# Designing a minibinder for zinc resistance-associated protein

A methionine flanked by arginines marks this site on zinc resistance-associated protein from Pseudomonadota. A leucine-rich helix near the target's N-terminus offers a further surface.

Target sequence: MKTTLMKALGMLALGLMTGGAQADWNRGGPAYTQTRHQSQQIDARQDRQAERIRTARRTGQLTRSELRALMNEQHEIRAMERRFRADGVIKPREYRHLDRALDTASRHIRAEAHDRQARSAYGHPSRFN

Starting binder, 63 residues: MTDKEIDKFLDDLYDLWEKDFDDYLSDDEYDDFYFVLFLFARDPEKYVDELIKIIKKIKKKKK

Here is the predicted structure of the unmutated complex.
Amino acid sequence: MKTTLMKALGMLALGLMTGGAQADWNRGGPAYTQTRHQSQQIDARQDRQAERIRTARRTGQLTRSELRALMNEQHEIRAMERRFRADGVIKPREYRHLDRALDTASRHIRAEAHDRQARSAYGHPSRFN
Amino acid sequence: MTDKEIDKFLDDLYDLWEKDFDDYLSDDEYDDFYFVLFLFARDPEKYVDELIKIIKKIKKKKK
């Protein structure tokens, strides 16, 4: 297991030295332009959700298990988006799927952080002691 | 590395991480792993050194 991780890390470092292939975001047609805008919107939504998660964790609103679940959900959405745009175009059904996944993730952040914040509110420190 | 190769590396790392390292980490280290990994997934060239640093720190703790 440790050996596998070190090999993966070494391969990562070598792979990044060969640089990323440039995406063909400006390749042509309206479909590629639309996909670039959609990807930028998805990225911005994920950045805002990640900051909500970070803030909730920093302020004691999330357990380790809750942080893990919320961040894994973000990872899965990112991986899904990359798979959908692999050929340069996100289809309408694929975009709707990403949009629903982001809405679901936002609700999960609210539910987990809201529950913990109600416990911690108004200087009730004895609840943690 | 292609996007597919980066995605596979990230999936493997998430699976490996969940199984082996939770008990050895401070809350700061646990949290840093996830947020650095999120940033790395967006911009691997910018954040690869930070990811390597965190993995090396964790490796020292586990022996």

That methionine is target M71. Every structure and binding outcome here is computed, not measured. Each mutant is made from the template, the best design so far, and mutations are always in the binder.

## 1. I6W/R42Q/K59W

Problem: I6 grazes target R82, R42 forms salt bridges with target D43 and D47, and K59 rests on target M6. Does predicted binding go up, go down or stay flat?

Solution: Down, so the template stays. W6 reaches target L12 and W59 adds target L5, but Q42 only leans on target R78. The lost salt bridges may outweigh the added hydrophobic contact.

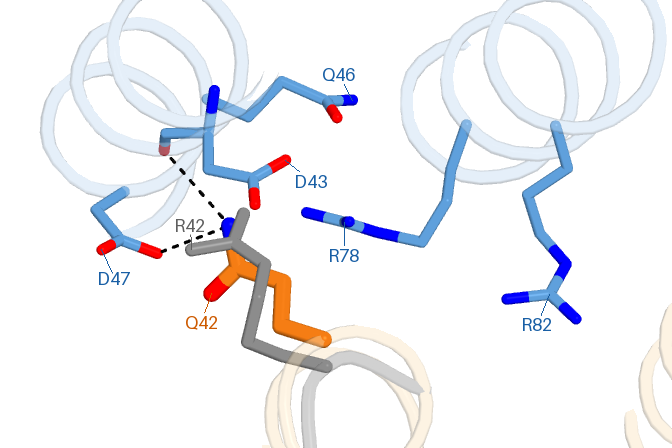
R42Q near target D43, D47 and R78, with the old side chain gray, the new orange and target residues blue. The close-ups each come from a single predicted structure, whose polar contacts are dashed; a bond that most other predictions lack is treated as absent in the text.

## 2. E18K/Y34R/K59R

Problem: E18 hydrogen-bonds to target N72, Y34 lies against target L67, R68 and M71, and K59 meets target M6. True or false: the mutant is predicted to bind less tightly than the template.

Solution: True, far less tightly. No reliable pose emerges. Positive charge arriving beside target R68 is a plausible cause.

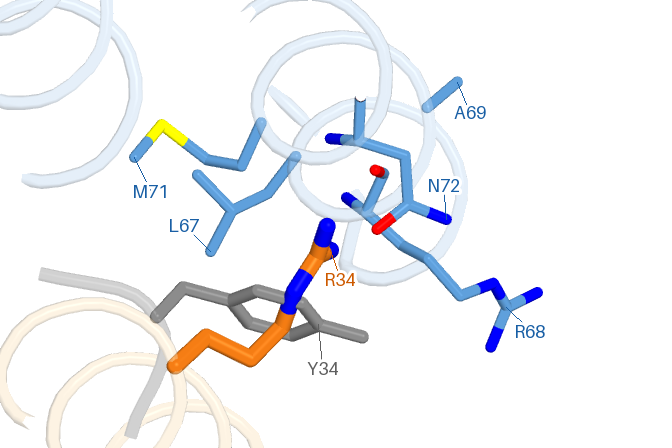
Y34R laid onto the earlier pose, near target L67, R68 and M71.

## 3. F9L/D20E/F21Y

Problem: F9, in helix 1, touches target A8 and L12. In helix 2, D20 meets target M1 and F21 brushes target L5. Where does predicted binding land relative to the template?

Solution: Above it, making this the new template. L9 and E20 keep the same partners, Y21 reaches target M1, and binder F38 adds target D47. Leucine may fit the hydrophobic helix more easily, though no mutation is tested alone.

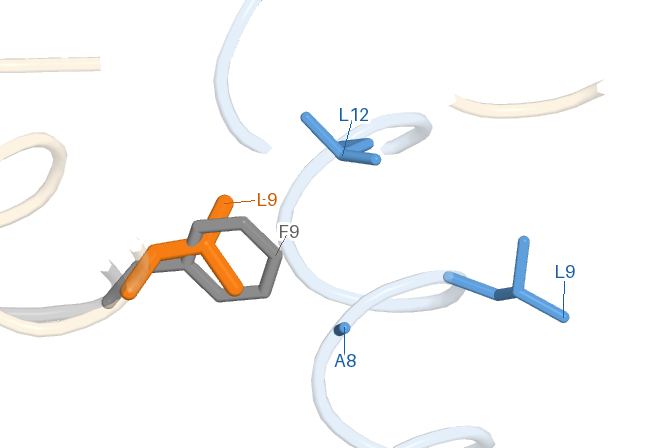
F9L beside target A8, L9 and L12.

## 4. E20F/Y30F/D31N

Problem: E20 touches target M1. In helix 3, Y30 rests on target R64 and L67, and D31 pairs with target R57. Is predicted binding up, down or flat?

Solution: Sharply down, with no dependable pose. Neutralizing D31 removes the charge that complements target R57, which may contribute.

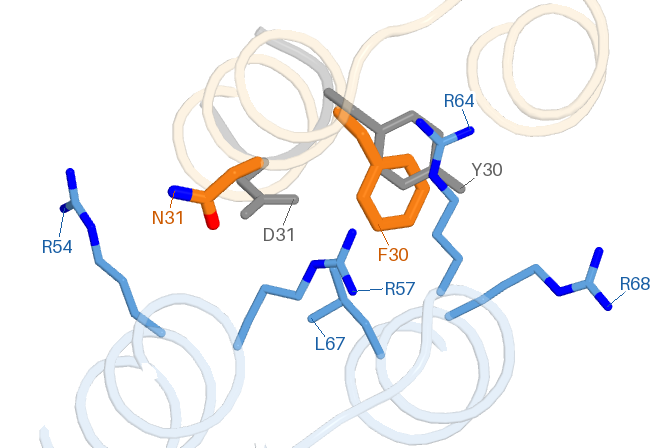
Y30F/D31N near target R57, R64 and L67.

## 5. D7L/F38M/K63Q

Problem: D7 pairs with target R82, F38 nestles among target Q46, D47, A50, M71 and Q74, and K63 has no steady partner. True or false: predicted binding weakens.

Solution: True, greatly, and the pose shifts. L7 lies against target H75 and E76 without a salt bridge, M38 retains only target M71, and Q63 stays free. Methionine probably cannot fill the space that the broad ring occupies.

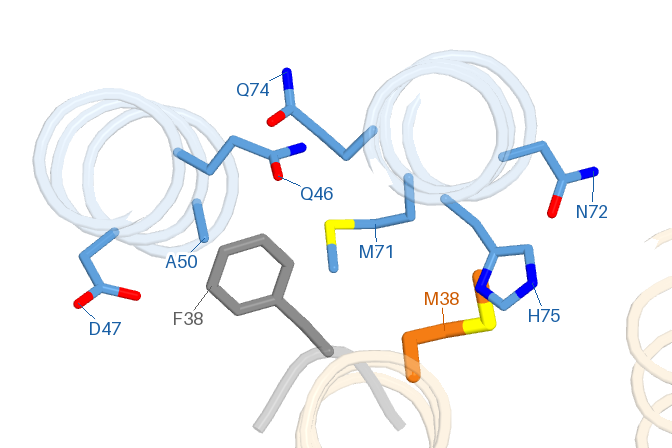
F38M among target Q46, A50, M71 and Q74.

## 6. E5R/D7Y/V48I

Problem: E5 grazes target M11, D7 pairs with target R82, and V48, in helix 4, touches target L12 and L16. Where is this mutant predicted to rank against the template?

Solution: Far below it, without a trustworthy pose. Position 7 again loses its acid, a reasonable but unproven suspect.

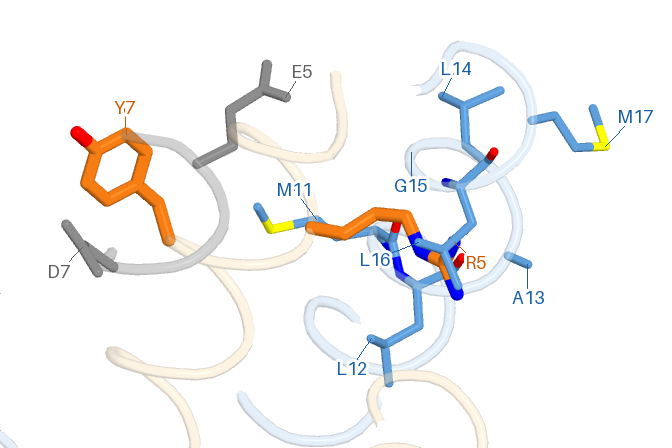
E5R/D7Y laid onto the earlier pose, near target M11, L12 and L16.

## 7. L16Y/E20D/D27E

Problem: Loop residue L16 touches target M1, T4 and L5, E20 meets target M1, and D27 bridges target R57 and R64. Up, down or flat for modelled binding?

Solution: Flat, so the template stays. Y16 and D20 let go of target M1, while E27 preserves the salt bridges, suggesting that either acid can reach these arginines.

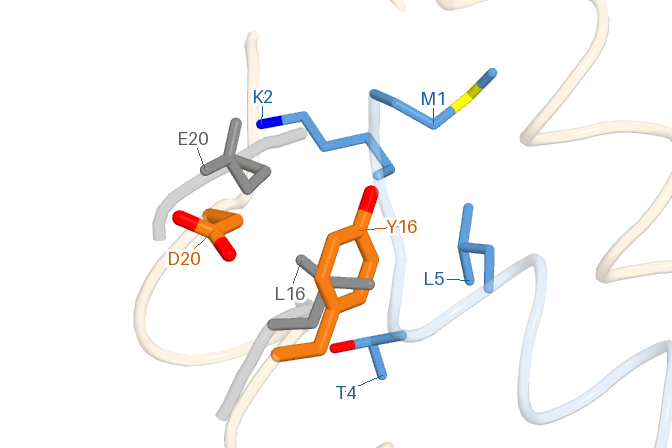
L16Y/E20D near target M1, T4 and L5.

## 8. L13F/Y34E/K59V

Problem: L13 skims target A8, Y34 covers target L67, R68 and M71, and K59 brushes target L5 and M6. True or false: expected binding is weaker than the template's.

Solution: True, much weaker, and the binder cannot be placed reliably. Mutants with either charge at position 34 fare badly, suggesting that this patch prefers an uncharged ring.

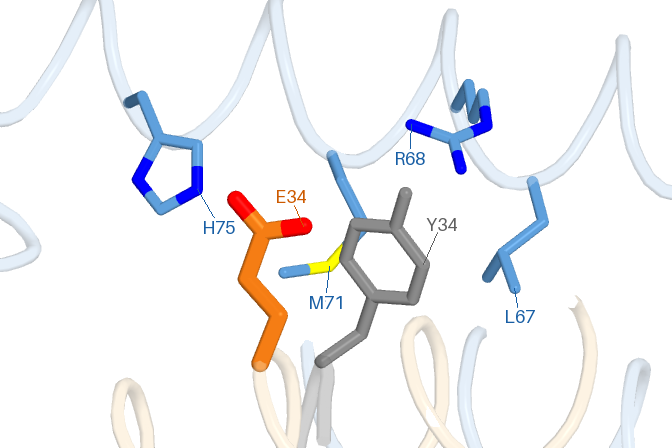
Y34E near target L67, R68 and M71.

## 9. L10M/Y30W/A41V

Problem: L10 grazes target H75, and Y30 lies on target R64 and L67. A41 touches target R78 and makes a backbone hydrogen bond to target R82. Where does predicted binding land?

Solution: Far below the template. With no credible pose to inspect, crowding at positions 30 and 41 is only a guess.

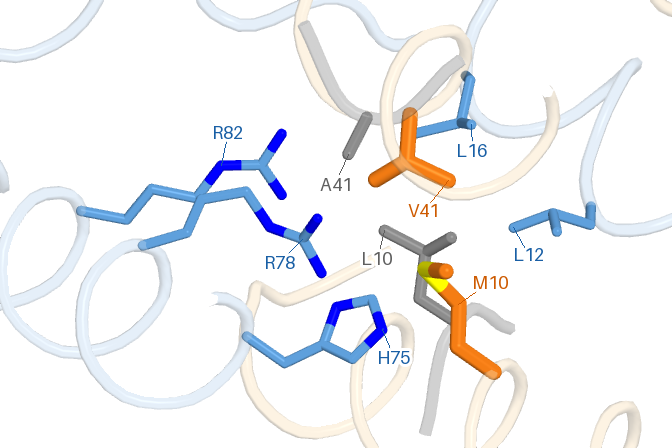
L10M/A41V near target H75, R78 and R82.

## 10. D7E/Y30F/A41G

Problem: D7 pairs with target R82, Y30 contacts target R64 and L67, and A41 meets target R78 and R82. Does computed binding go up, go down or stay flat?

Solution: Up, and this becomes the template. E7 bridges target R78 as well as R82, plausibly through its longer reach. F30 keeps the packing and G41 the backbone hydrogen bond. Y30F is tolerated here, so it seems an unlikely sole cause of mutant 4's decline.

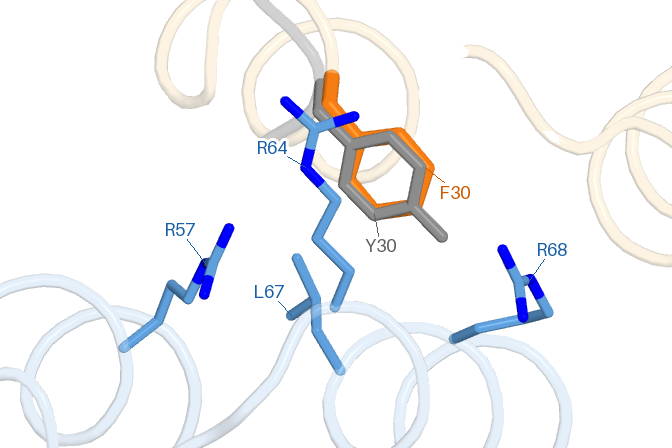
Y30F near target R64, L67 and R68.

## 11. L9Y/D11E/E20Q

Problem: Binder L9 touches target A8, M11 and L12, D11 hydrogen-bonds to target H75, and E20 meets target M1. True or false: the mutant is predicted to bind less tightly.

Solution: True. The pose shifts, Y9 and E11 lack steady partners, and Q20 merely grazes target R68. A bulky, more polar tyrosine may suit the hydrophobic helix poorly.

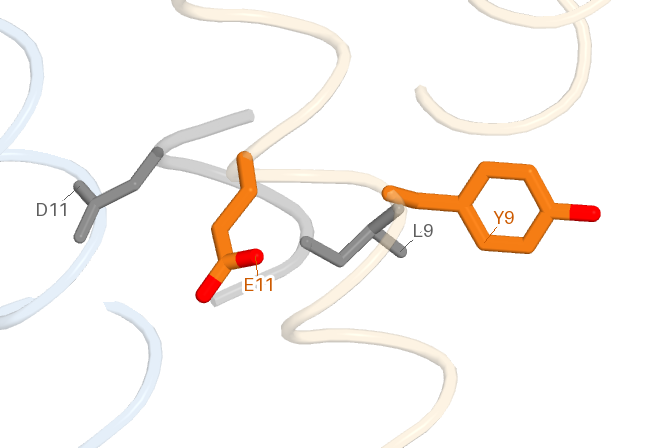
L9Y/D11E, with the old binder laid onto the new pose and no target residue close enough to draw.

## 12. Y14F/R42Y/I52W

Problem: Y14 rests on target N72 and H75, R42 bridges target D43 and D47, and I52 touches target L9 and L12. Where does the prediction place this mutant?

Solution: Far below the template, with its pose uncertain. Tyrosine cannot replace arginine's salt bridges, and tryptophan may crowd the target leucines, so either could contribute.

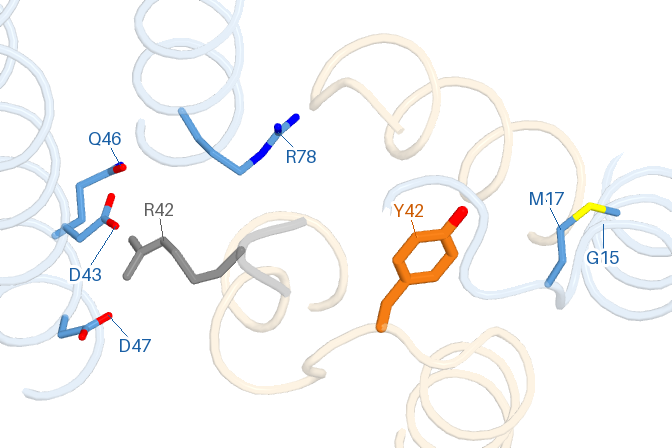
R42Y laid onto the earlier pose, near target D43, D47 and R78.

## 13. L16I/I55L/K63Q

Problem: Binder L16 contacts target M1, T4 and L5, I55 lies against target L5 and L9, and K63 skims target K2. Is predicted binding up, down or flat?

Solution: Up, giving a new template. I16 keeps only target T4, L55 holds the same leucines, and Q63 is free, which hardly explains the gain. It may arise elsewhere, as binder M1 now touches target L16 and M17 and forms a backbone-to-backbone hydrogen bond with the former.

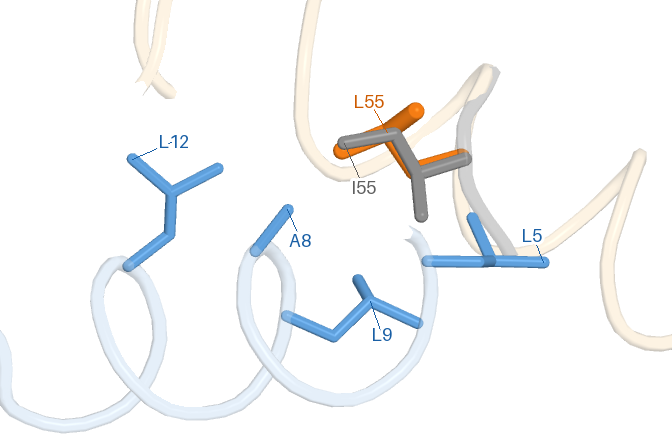
I55L beside target L5 and L9.

## 14. Y21F/D27E/K59R

Problem: Y21 brushes target M1 and R64, D27 bridges target R57 and R64, and K59 rests on target L5 and M6. True or false: modelled binding weakens.

Solution: True, by a wide margin. Yet F21 meets target L5, E27 keeps the salt bridges, and R59 adds target L9. These contacts do not explain the drop, though binder M1's lost hydrogen bond to target L16 might contribute.

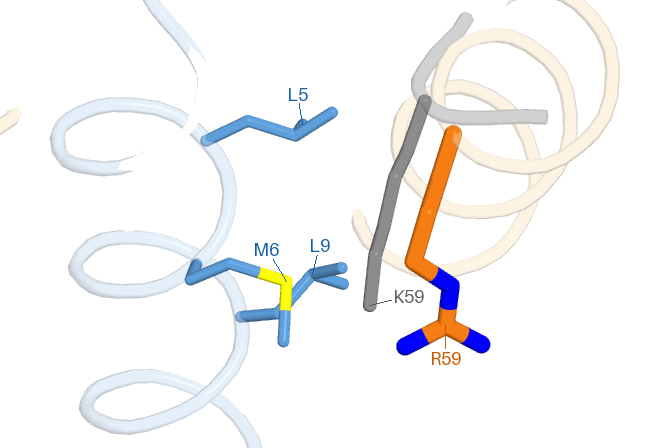
K59R near target L5, M6 and L9.

## 15. L9W/W17Q/R42N

Problem: Binder L9 touches target A8 and L12, W17 leans on target R68, and R42 pairs with target D43 and D47. Where does expected binding stand against the template?

Solution: Far below it. W9 loses target L12, Q17 has no steady partner, and N42 only touches target R78. Every mutant replacing R42 ranks lower, suggesting that its charge matters.

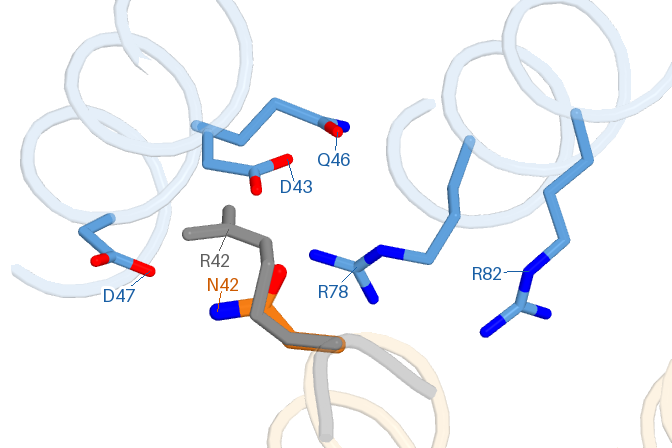
R42N near target D43, D47 and R78.

## 16. E7D/L25Y/F35Y

Problem: E7 bridges target R78 and R82, L25 makes a backbone hydrogen bond to target R64, and F35 sits among target I53, R54, L67 and M71. Up, down or flat for predicted binding?

Solution: Steeply down. Y25 keeps the backbone bond, but D7 loses target R78, and Y35 hydrogen-bonds to target R54 while leaving its hydrophobic partners. The hydroxyl may draw the ring out of its pocket.

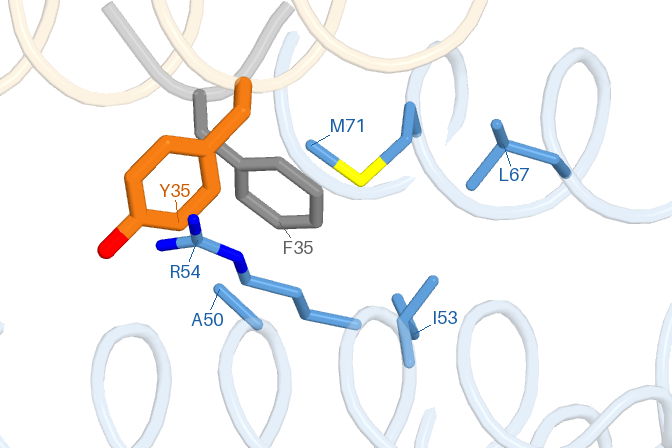
F35Y near target I53, R54, L67 and M71.

## 17. L9V/L25F/K62M

Problem: Binder L9 contacts target A8 and L12, L25 hydrogen-bonds through its backbone to target R64, and K62 grazes target K2. True or false: predicted binding is weaker.

Solution: False; it is roughly equal, and the template stays. V9 touches target M11 and L12, M62 meets target M1 and K2, and F25 keeps a bond that needs no particular side chain. New packing may offset binder M1's lost bond to target L16.

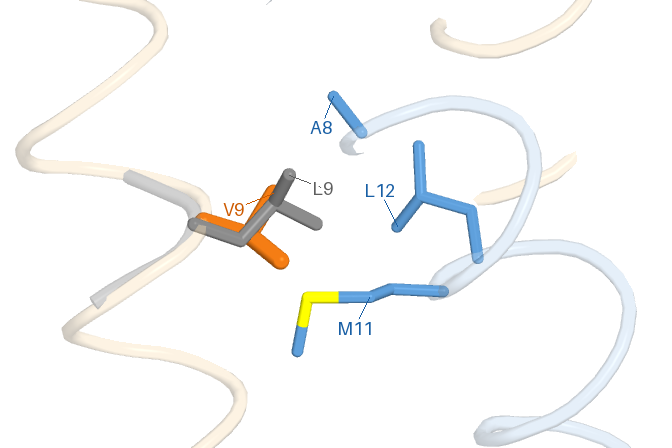
L9V beside target A8, M11 and L12.

## 18. Y14V/D15T/D27P

Problem: Y14 covers target M71, N72 and H75, D15 pairs with target R68, and D27 bridges target R57 and R64. Where does computed binding land?

Solution: Far below the template. V14 scarcely reaches target N72 and H75, while T15 and P27 have no steady partners. Losing ring packing and salt bridges together probably accounts for it.

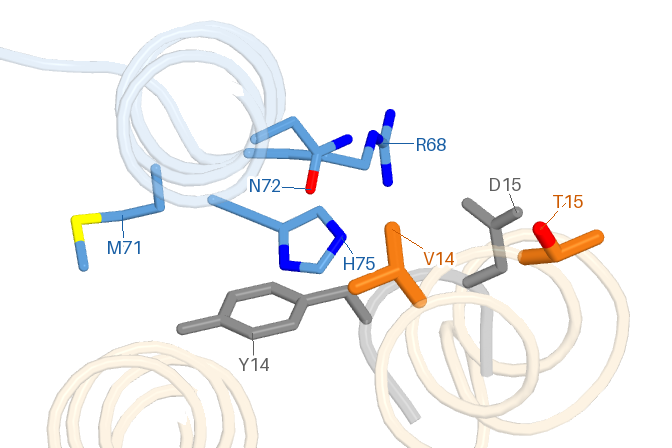
Y14V/D15T near target R68, M71, N72 and H75.

## 19. D15I/L51K/L55F

Problem: D15 pairs with target R68. In helix 4, L51 touches target L12, and L55 meets target L5 and L9. Does predicted binding go up, go down or stay flat?

Solution: Far down, with no reliable pose. A charge placed against leucine and an acid removed from beside arginine are both plausible causes.

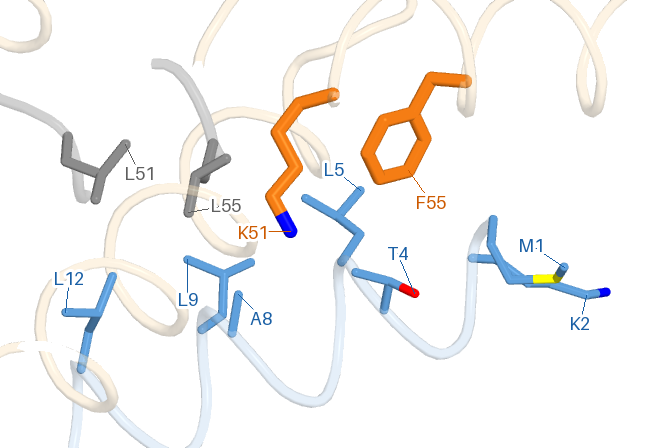
L51K/L55F laid onto the earlier pose, near target L5, L9 and L12.

## What this target wants

The best design is mutant 13, which carries D7E/F9L/L16I/D20E/F21Y/Y30F/A41G/I55L/K63Q. Its interface is confidently modelled, and it is predicted to bind far better than the start.

Final sequence: MTDKEIEKLLDDLYDIWEKEYDDYLSDDEFDDFYFVLFLFGRDPEKYVDELIKILKKIKKKKQ

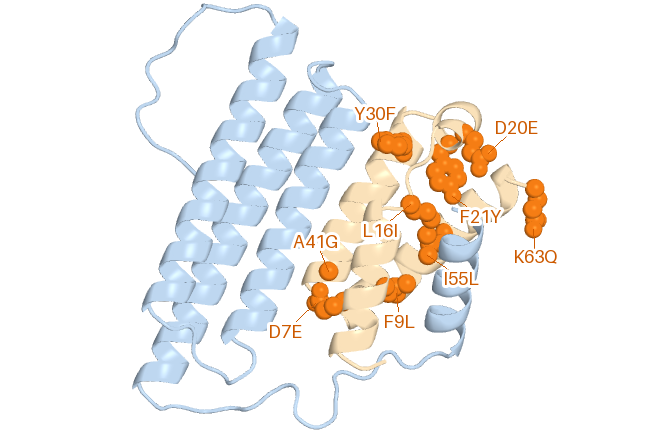
The final complex, with the target pale blue, the binder pale orange and side chains that differ from the start as orange spheres.

Because mutations come in groups, preferences at single positions are inferences. The predictions favor an aromatic core, with binder Y14, Y34, F35 and F38 around target M71, and binder F30 against target R64 and L67. Around it they favor complementary charges: binder E7 facing target R78 and R82, an acid at 15 facing target R68, acids at 27 and 31 near target R57, and binder R42 facing target D43 and D47.

Along the target's leucine-rich helix, the predictions favor medium-sized aliphatic side chains at binder positions 9, 48, 51, 52 and 55. Position 41 can stay small, since its hydrogen bond uses the backbone. They disfavor neutralizing the salt bridges, placing charge at 34 or 51, adding a hydroxyl at 35, removing the rings at 14 or 38, and putting bulky rings at 9.